Residue by residue: a minibinder for a MoaD/ThiS family protein

Our target was a MoaD/ThiS family protein from Candidatus Methanomassiliicoccus intestinalis, and the binder was a small designed protein of 84 residues.

Target sequence: MMINVQHESKTEKICLDEGSTAENLLSCMGLMPDAYIVLKGKLPIPIDCILSEGDSIKLIKVASGG

Starting binder, our first parent sequence: GEEGEIELYIEIDLDDDDPTATIEVYNEDEEDVKRVISRALRYASRYYEDIEENVTKLIIIVTENGIRIEFYTENGTYTYTINQ

Folding the sequences together gives this model.
């Protein structure tokens, strides 16, 4: 399954097993799940959400205010 | 009180070019924060699907008594409250 990912103004395709979640995507990219919000299109999704072939994902680095 | 003390605040700016996100934690164990965020986003995702306007900002406030979700659009604000 191929996912289109935008991270830090770069876009890349990531290959994942069928049934993979947003958390699996983050782990595959070596990113900490607690440091990102995952957008599917403009829809923020929980990290246990299952991804689909050809999904367009944008990763937002979380800024902590306290 | 109606809302109780704030435990978690999430703000997502859905700017088309440069979306940003802030999460503030006030009164949650670190282990529970991940689970609470996921639950809150699951509610937000479900409600977002019913909004047929362009959403520009999302605010989620988790308190001891529930979750408040606010979607901001050019035409106004949609507010959803989940009581626990």
């Amino acid at each position: 399954m191929m996912i289109n990912v935008q991270h830090e103004s770069k876009t890349e395709k990531i290959c994942l097993d069928e049934g993979s979640t947003a958390e699996n995507l983050l782990s595959c990219m070596g990113l900490m799940p607690d440091a990102y919000i995952v957008l599917k299109g403009k829809l923020p999704i929980p990290i246990d959400c299952i991804l689909s072939e050809g999904d367009s994902i944008k990763l937002i680095k979380v800024a902590s205010g306290g | 009180g109606e809302e109780g003390e704030i435990e978690l605040y999430i703000e997502i700016d859905l700017d088309d070019d440069d979306p940003t996100a802030t999460i503030e934690v006030y009164n949650e164990d670190e282990e529970d924060v991940k689970r609470v965020i996921s639950r809150a986003l699951r509610y937000a995702s479900r409600y977002y699907e019913d909004i047929e306007e362009n959403v520009t900002k999302l605010i989620i406030i988790v308190t001891e008594n529930g979750i408040r979700i606010e979607f901001y659009t050019e035409n106004g604000t949609y507010t959803y409250t989940i009581n626990q």

Every structure here is a computed model, and every change in affinity is that model's own estimate from how it scored the interface; nothing was measured in a laboratory.

The first mutant carried two swaps in the binder: aspartate 16 to serine, in a loop, and glutamate 24 to phenylalanine, on the second strand. Predicted affinity decreased, so the parent sequence stayed as it was. Asp16 had formed a salt bridge with the target's Lys42, and Ser16 made no lasting contact with the target. At the other site, Glu24 had only grazed the target's Gly65, while Phe24 packed against it. The likeliest cost was the lost charge pairing, since serine has no charge to offer a lysine, but with two swaps made together that remains an inference.

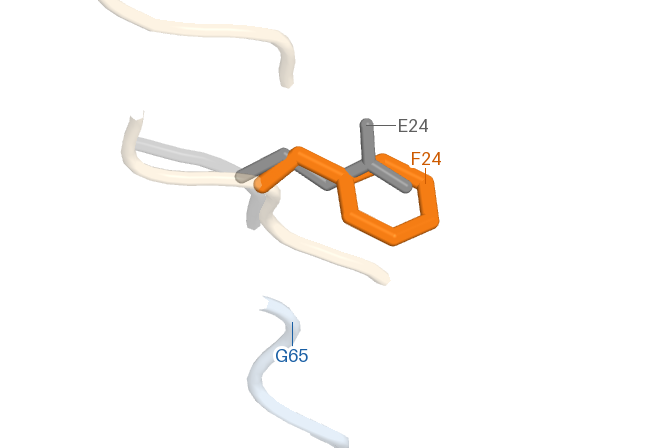
Close-up of glutamate 24 to phenylalanine beside the target's Gly65, with the old side chain in gray, the new one in orange and the target's residues in blue. These views use one predicted model apiece and draw its polar contacts as dashes; the text follows the consensus of the predictions, so the two can differ.

The next mutant took isoleucine 12 to valine, on the binder's first strand, and lysine 34 to tyrosine, on its first helix. Predicted affinity decreased again, and neither swap was kept. Ile12 had packed on the target's Pro44, whereas the smaller Val12 only brushed Ile60. Lys34 had paired its positive charge with the target's Glu23; Tyr34 lay against Asp34 of the target instead. Nearby, the binder's Leu14 picked up a contact with Pro44, and Ser45 let go of Leu43. Both swaps gave up something, a little greasy surface at one site and a charge pair at the other, and the model doesn't tell us which loss mattered more.

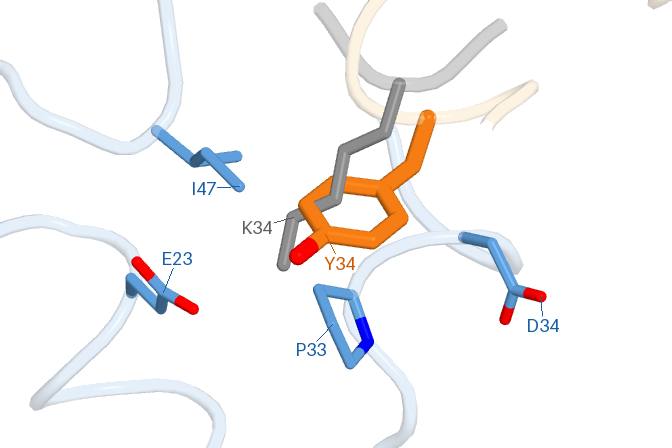
Close-up of lysine 34 to tyrosine, with the target's Glu23, Pro33, Asp34 and Ile47.

Then came a single swap on the helix, leucine 41 to asparagine. Predicted affinity decreased sharply, and the parent sequence was unchanged. Leu41 had been packed against the target's Ile45 and Pro46. With Asn41 in its place, the model could no longer settle on a binding arrangement it trusted, so there are no new contacts worth reading. A reasonable inference is that a polar side chain was a poor replacement for a greasy one facing isoleucine and proline.

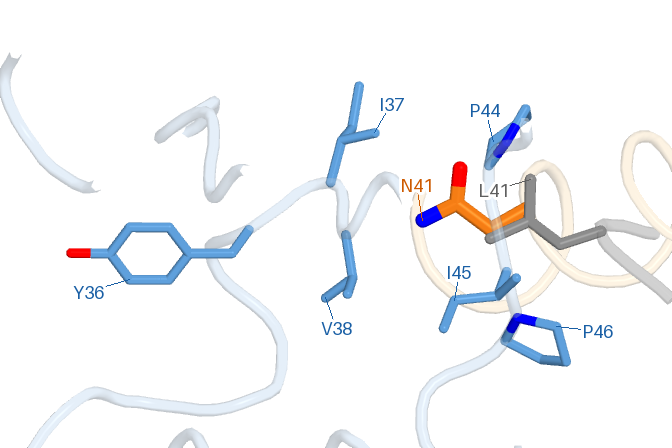
Close-up of leucine 41 to asparagine, with the target's Tyr36, Ile37, Val38, Pro44, Ile45 and Pro46.

Two neighbors on the first strand changed in the following mutant: tyrosine 9 to arginine and isoleucine 10 to leucine. Predicted affinity increased, and both swaps were carried forward into a new parent sequence. Residue 9 had no steady contact with the target either before or after. Residue 10 had none as isoleucine, but Leu10 packed on the target's Ile37. Elsewhere, Ala21 of the binder gained a contact with Val62, and Ser45 lost its hydrogen bond to the backbone of Pro44. The new greasy contact at Leu10 is a plausible source of the gain, although Arg9 was never tested apart from it.

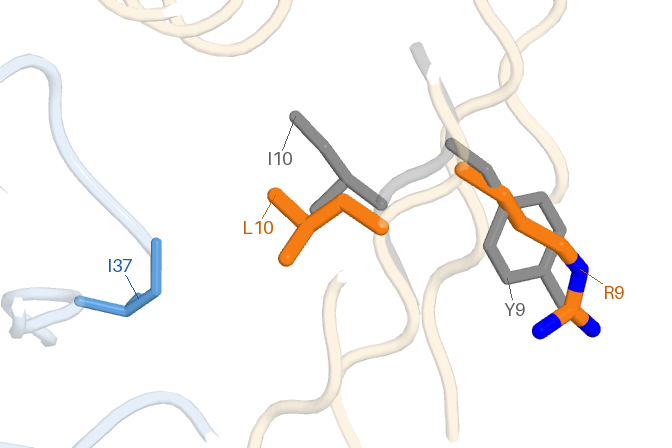
Close-up of isoleucine 10 to leucine and tyrosine 9 to arginine, with the target's Ile37.

On the second strand, alanine 21 to leucine was tried alone. Predicted affinity decreased, and Ala21 stayed. Here the side-chain contacts looked untouched: alanine and leucine both packed on the target's Ile37, Ile60 and Val62. What disappeared was the backbone hydrogen bonding between residue 21 and the target's Ala63. The binder's Leu14 also lost its backbone hydrogen bond to Lys42, even as Tyr48 gained contacts with Pro44. Leucine is much bulkier than alanine, and it may have been too large for the strands to stay paired at this spot.

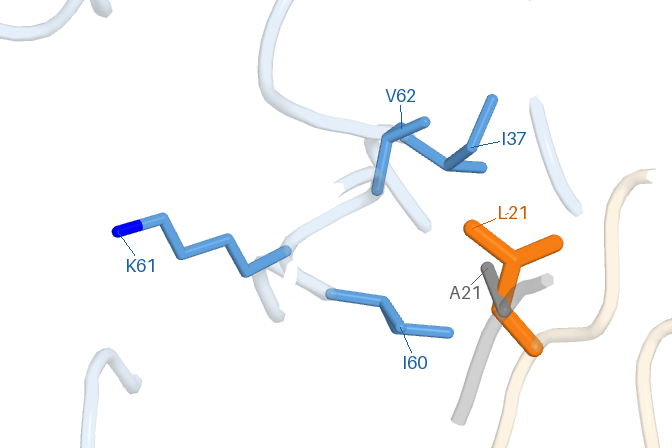
Close-up of alanine 21 to leucine, with the target's Ile37, Ile60, Lys61 and Val62.

Position 21 came up again in a double mutant, isoleucine 12 to tyrosine with alanine 21 to valine. Predicted affinity decreased by a large margin, and the parent sequence held. Ile12 had been resting on the target's Pro44, and Ala21 had its three greasy neighbors plus the backbone pairing with Ala63. For the mutant, the model offered no binding arrangement firm enough to interpret. Both new side chains were larger than the ones they replaced, which may have crowded the strands, but the pair can't be separated.

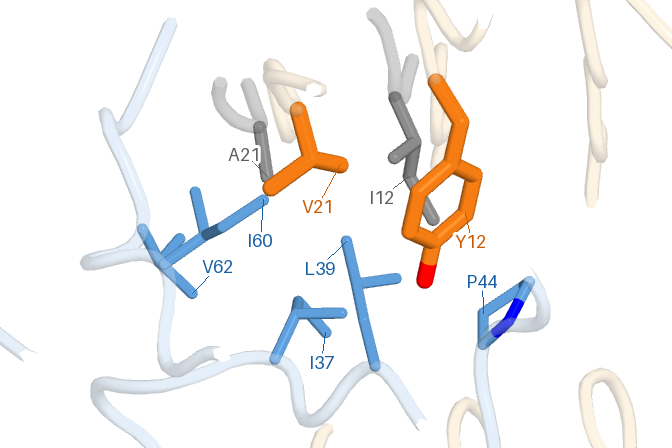
Close-up of alanine 21 to valine and isoleucine 12 to tyrosine, with the target's Ile37, Leu39, Pro44, Ile60 and Val62.

The next mutant paired alanine 21 to serine with valine 55 to glycine, the second in a binder loop. Predicted affinity decreased, and neither was kept. Ser21 held on to the backbone pairing with the target's Ala63 and to Val62, but it gave up Ile37 and Ile60. Val55 had made a backbone hydrogen bond to Lys42, and Gly55 made no steady contact. The binder's Asn54 lost its own hydrogen bond to Lys42 as well, while Tyr48 gained contacts with Pro44. Serine is close to alanine in size but polar, which may suit this greasy patch less well; the loop swap could equally have contributed.

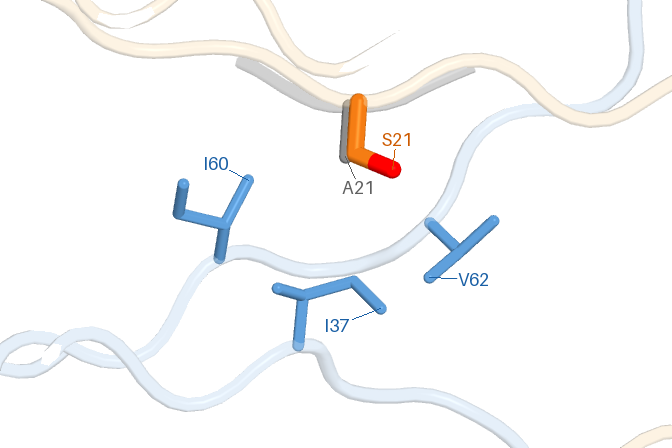
Close-up of alanine 21 to serine, with the target's Ile37, Ile60 and Val62.

Back on the helix, serine 38 to glutamine was made by itself. Predicted affinity increased, and Gln38 joined the parent sequence. Ser38 had sat at the edge of things, just touching the target's Pro46 and Ile47. Gln38 packed on Ile47 and also hydrogen-bonded to that residue's backbone. Some contacts moved around it: the binder's Tyr48 gained Pro44, while Val55 exchanged its backbone hydrogen bond to Lys42 for packing on Leu43. Glutamine is longer than serine and still polar, so it could plausibly reach a backbone that serine could not.

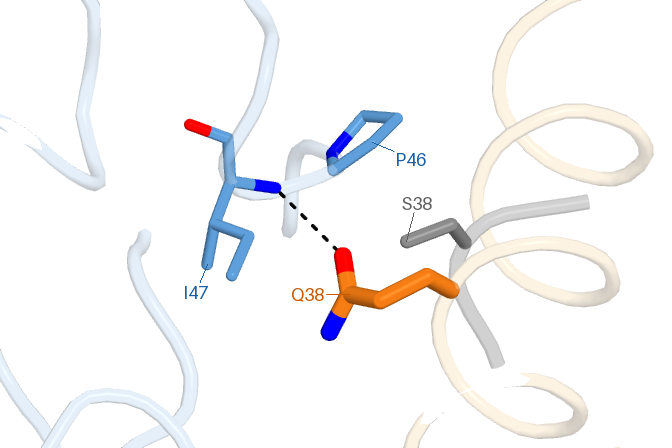
Close-up of serine 38 to glutamine, with the target's Pro46 and Ile47.

The same position was then changed once more, glutamine 38 to glycine. Predicted affinity decreased, and Gln38 stayed in the parent sequence. Gly38 lost both the hydrogen bond to the backbone of Ile47 and the packing on it, leaving only a faint touch on the target's Pro46. Leu14 and Val55 of the binder recovered contacts with Lys42, but Tyr48 and Leu41 let go of Pro44. Glycine has no side chain to reach across with, which fits the result for glutamine in the mutant before.

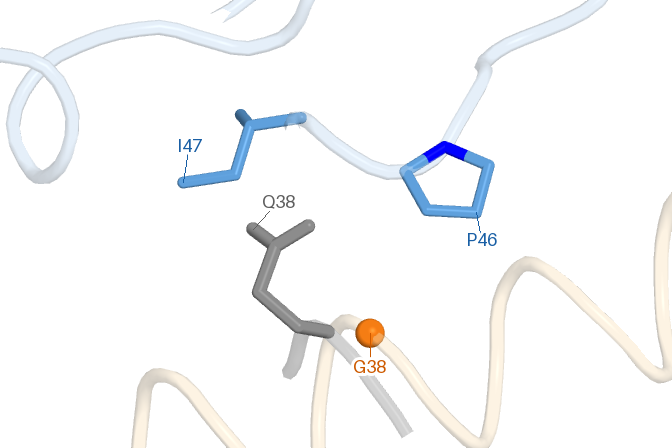
Close-up of glutamine 38 to glycine, with the target's Pro46 and Ile47.

On the second strand, isoleucine 23 to leucine was tested alone. Predicted affinity was essentially unchanged, and the parent sequence kept Ile23. Both side chains packed on the target's Val62, and both versions kept their backbone pairing with Ala63 and Gly65. The one difference listed was that the binder's Leu41 dropped its contact with Pro44. Leucine and isoleucine are the same size and equally greasy, so a neutral result is easy to accept.

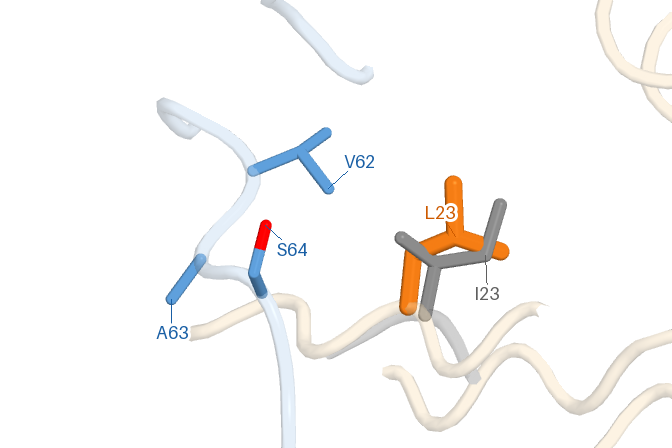
Close-up of isoleucine 23 to leucine, with the target's Val62, Ala63 and Ser64.

Another double mutant combined leucine 10 to lysine with alanine 21 to tryptophan. Predicted affinity decreased greatly, and both swaps were dropped. By this stage Leu10 was only lightly touching the target's Ile37, while Ala21 still had its full set of contacts. The model gave no dependable placement for the mutant, so neither new side chain can be described at the interface. Tryptophan is far larger than alanine and lysine brings a charge to a greasy neighborhood; either could be to blame.

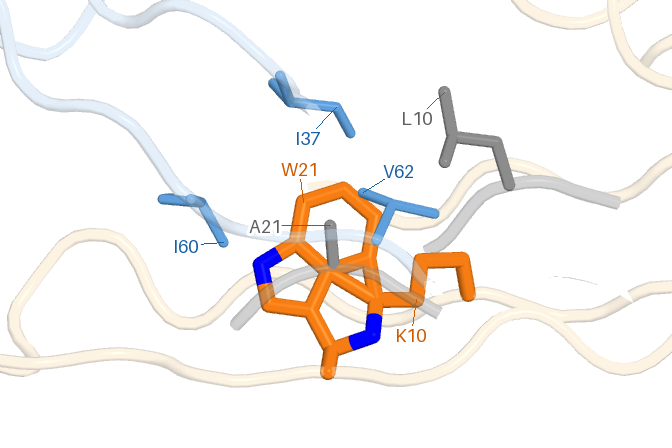
Close-up of alanine 21 to tryptophan and leucine 10 to lysine, with the target's Ile37, Ile60 and Val62.

Isoleucine 23 to leucine returned, this time alongside asparagine 54 to aspartate in the loop. Predicted affinity again held steady, and the parent sequence did not change. Leu23 reproduced the contacts of Ile23. Asn54 had hydrogen-bonded to the target's Lys42, and Asp54 made no steady contact, although its charge is opposite to lysine's. Meanwhile the binder's Val55 regained a backbone hydrogen bond to that same lysine, and Tyr48 left Pro44. Gains and losses may simply have balanced.

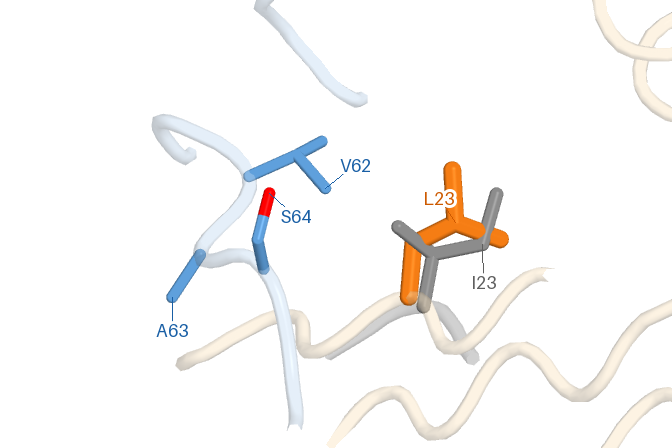
Close-up of isoleucine 23 to leucine, with the target's Val62, Ala63 and Ser64.

The next pair was threonine 20 to alanine, on the second strand, and leucine 41 to methionine, on the helix. Predicted affinity decreased by a large amount, and the parent sequence stood. Residue 20 barely met the target's Ile60 in either form. Leu41 had packed on Pro44 and Pro46; Met41 kept Pro46 but traded Pro44 for Ile37. Tyr48 of the binder also came away from Pro44. Methionine is greasy too, so the contacts don't really explain a drop this big, and the two swaps were not separated.

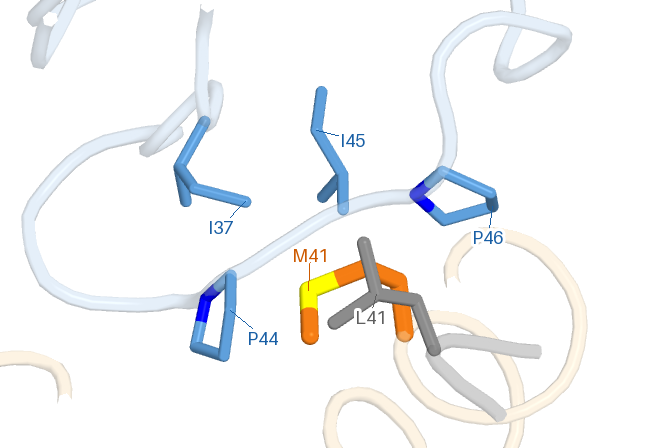
Close-up of leucine 41 to methionine, with the target's Ile37, Pro44, Ile45 and Pro46.

Two second-strand positions changed together in the following mutant: alanine 21 to lysine and glutamate 24 to histidine. Predicted affinity decreased, and neither was adopted. Lys21 kept only light touches on the target's Ile60 and Lys61, losing Ile37, Val62 and the backbone pairing with Ala63. Glu24 had by now been packing on Gly65, whereas His24 just met Ala63. The binder's Pro19 and Ile23 lost contacts too. A long, charged side chain is an unlikely match for a patch of isoleucine and valine, and that is probably part of the story.

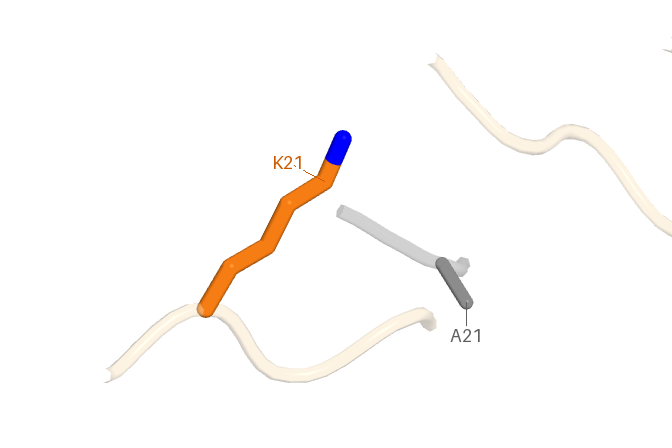
Close-up of alanine 21 to lysine, with the old binder laid onto the new pose and no target residue close enough to be drawn.

Then glutamate 24 to tyrosine was combined with serine 45 to methionine, on the helix. Predicted affinity increased, and both swaps went into the parent sequence. Tyr24 packed on the target's Gly65, as Glu24 had. Ser45 had no steady contact at that point, while Met45 packed on Leu43 and Pro46. Leu14 and Val55 of the binder picked up Lys42 again, and Tyr48 and Leu41 gave up Pro44. The clearest new contact was the greasy one at Met45, though the pair was never split, so Tyr24 may have helped.

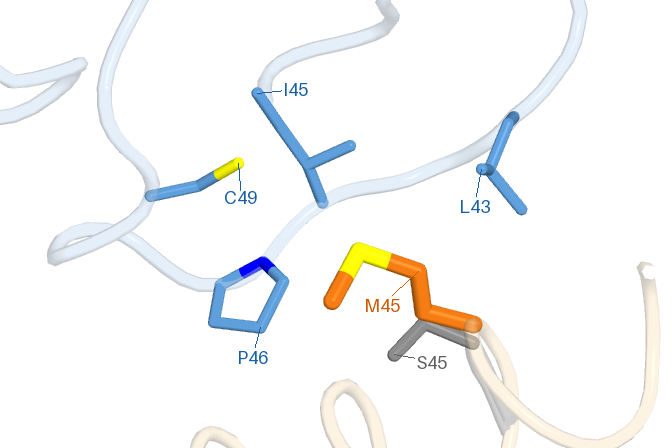
Close-up of serine 45 to methionine, with the target's Leu43, Ile45, Pro46 and Cys49.

Isoleucine 23 to leucine came back with glutamate 28 to aspartate, in a loop. Predicted affinity was about level with the parent sequence, which was left alone. Leu23 kept its backbone pairing with the target's Ala63 and Gly65 but no longer packed on Val62. Residue 28 had no steady contact in either form, and it carried a negative charge both times, so little change there is unsurprising.

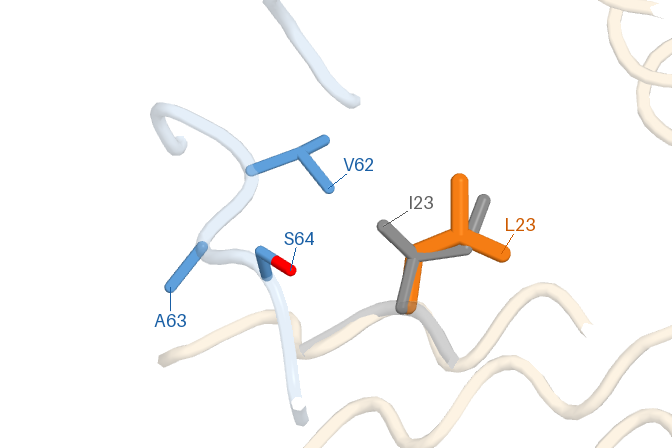
Close-up of isoleucine 23 to leucine, with the target's Val62, Ala63 and Ser64.

Isoleucine 23 to leucine was also paired with glutamate 30 to arginine, in a loop. Predicted affinity increased, and both swaps were carried forward. Leu23 again kept the backbone pairing and lost Val62. Glu30 had sat close to the target's Asp34, negative beside negative; Arg30 made no steady contact, but that clash of like charges was gone. Leu14 of the binder also gained Pro44. Since leucine 23 had been neutral alone, the charge change is the likelier source of the gain, though Arg30 was not tested by itself.

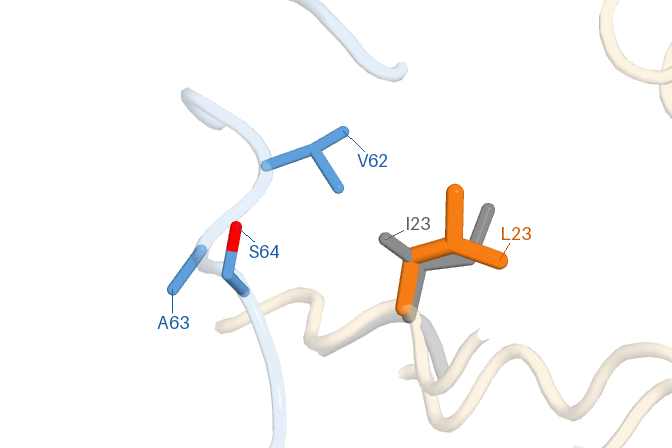
Close-up of isoleucine 23 to leucine, with the target's Val62, Ala63 and Ser64.

That mutant was the best of the series. It carried Arg9, Leu10, Leu23, Tyr24, Arg30, Gln38 and Met45, and its predicted affinity was far above that of the starting binder, with an interface the model placed confidently.

Final binder sequence: GEEGEIELRLEIDLDDDDPTATLYVYNEDREDVKRVIQRALRYAMRYYEDIEENVTKLIIIVTENGIRIEFYTENGTYTYTINQ

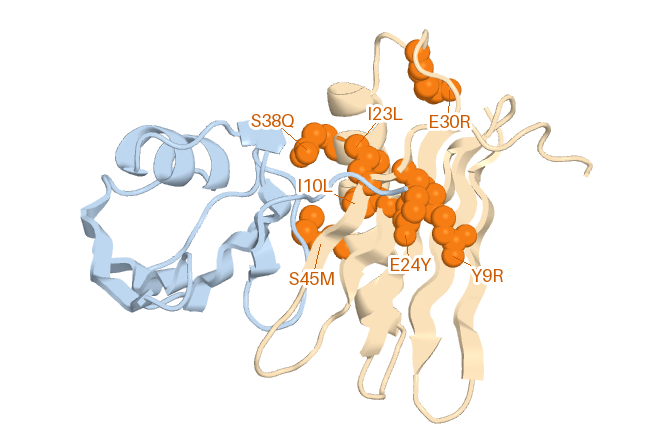
The whole final complex, with the target in pale blue, the binder in pale orange and the side chains that differ from the start shown as orange spheres.

So what does this target want from a binder? The predictions favor a small, greasy residue at position 21, where the strand lies over the target's Ile37, Ile60 and Val62 and pairs with Ala63. Alanine outlasted leucine, which was tested alone, and also serine, valine, tryptophan and lysine, which each came with a second swap. Next to it, position 23 accepted isoleucine or leucine equally.

On the helix, position 41 favored leucine against the target's Ile45 and Pro46. Asparagine was costly there by itself, and methionine was part of a costly pair. Position 38 favored a side chain long and polar enough to hydrogen-bond to the backbone of Ile47: glutamine did better than both serine and glycine in single swaps. Greasy methionine at 45 looked helpful beside Pro46, and tyrosine at 24 came with it, so their shares are unknown. Leu14 and Pro19 supplied further greasy contacts in the final model but were never changed themselves.

Charge deserves care. The predictions favor keeping Asp16 opposite the target's Lys42, and avoiding a negative side chain at position 30, close to the target's Asp34, though both lessons come from paired swaps. Arg42, paired with the target's Asp48, was never varied. The things to avoid, then, are bulk or charge at position 21, polarity at 41, and like charges facing each other across the interface.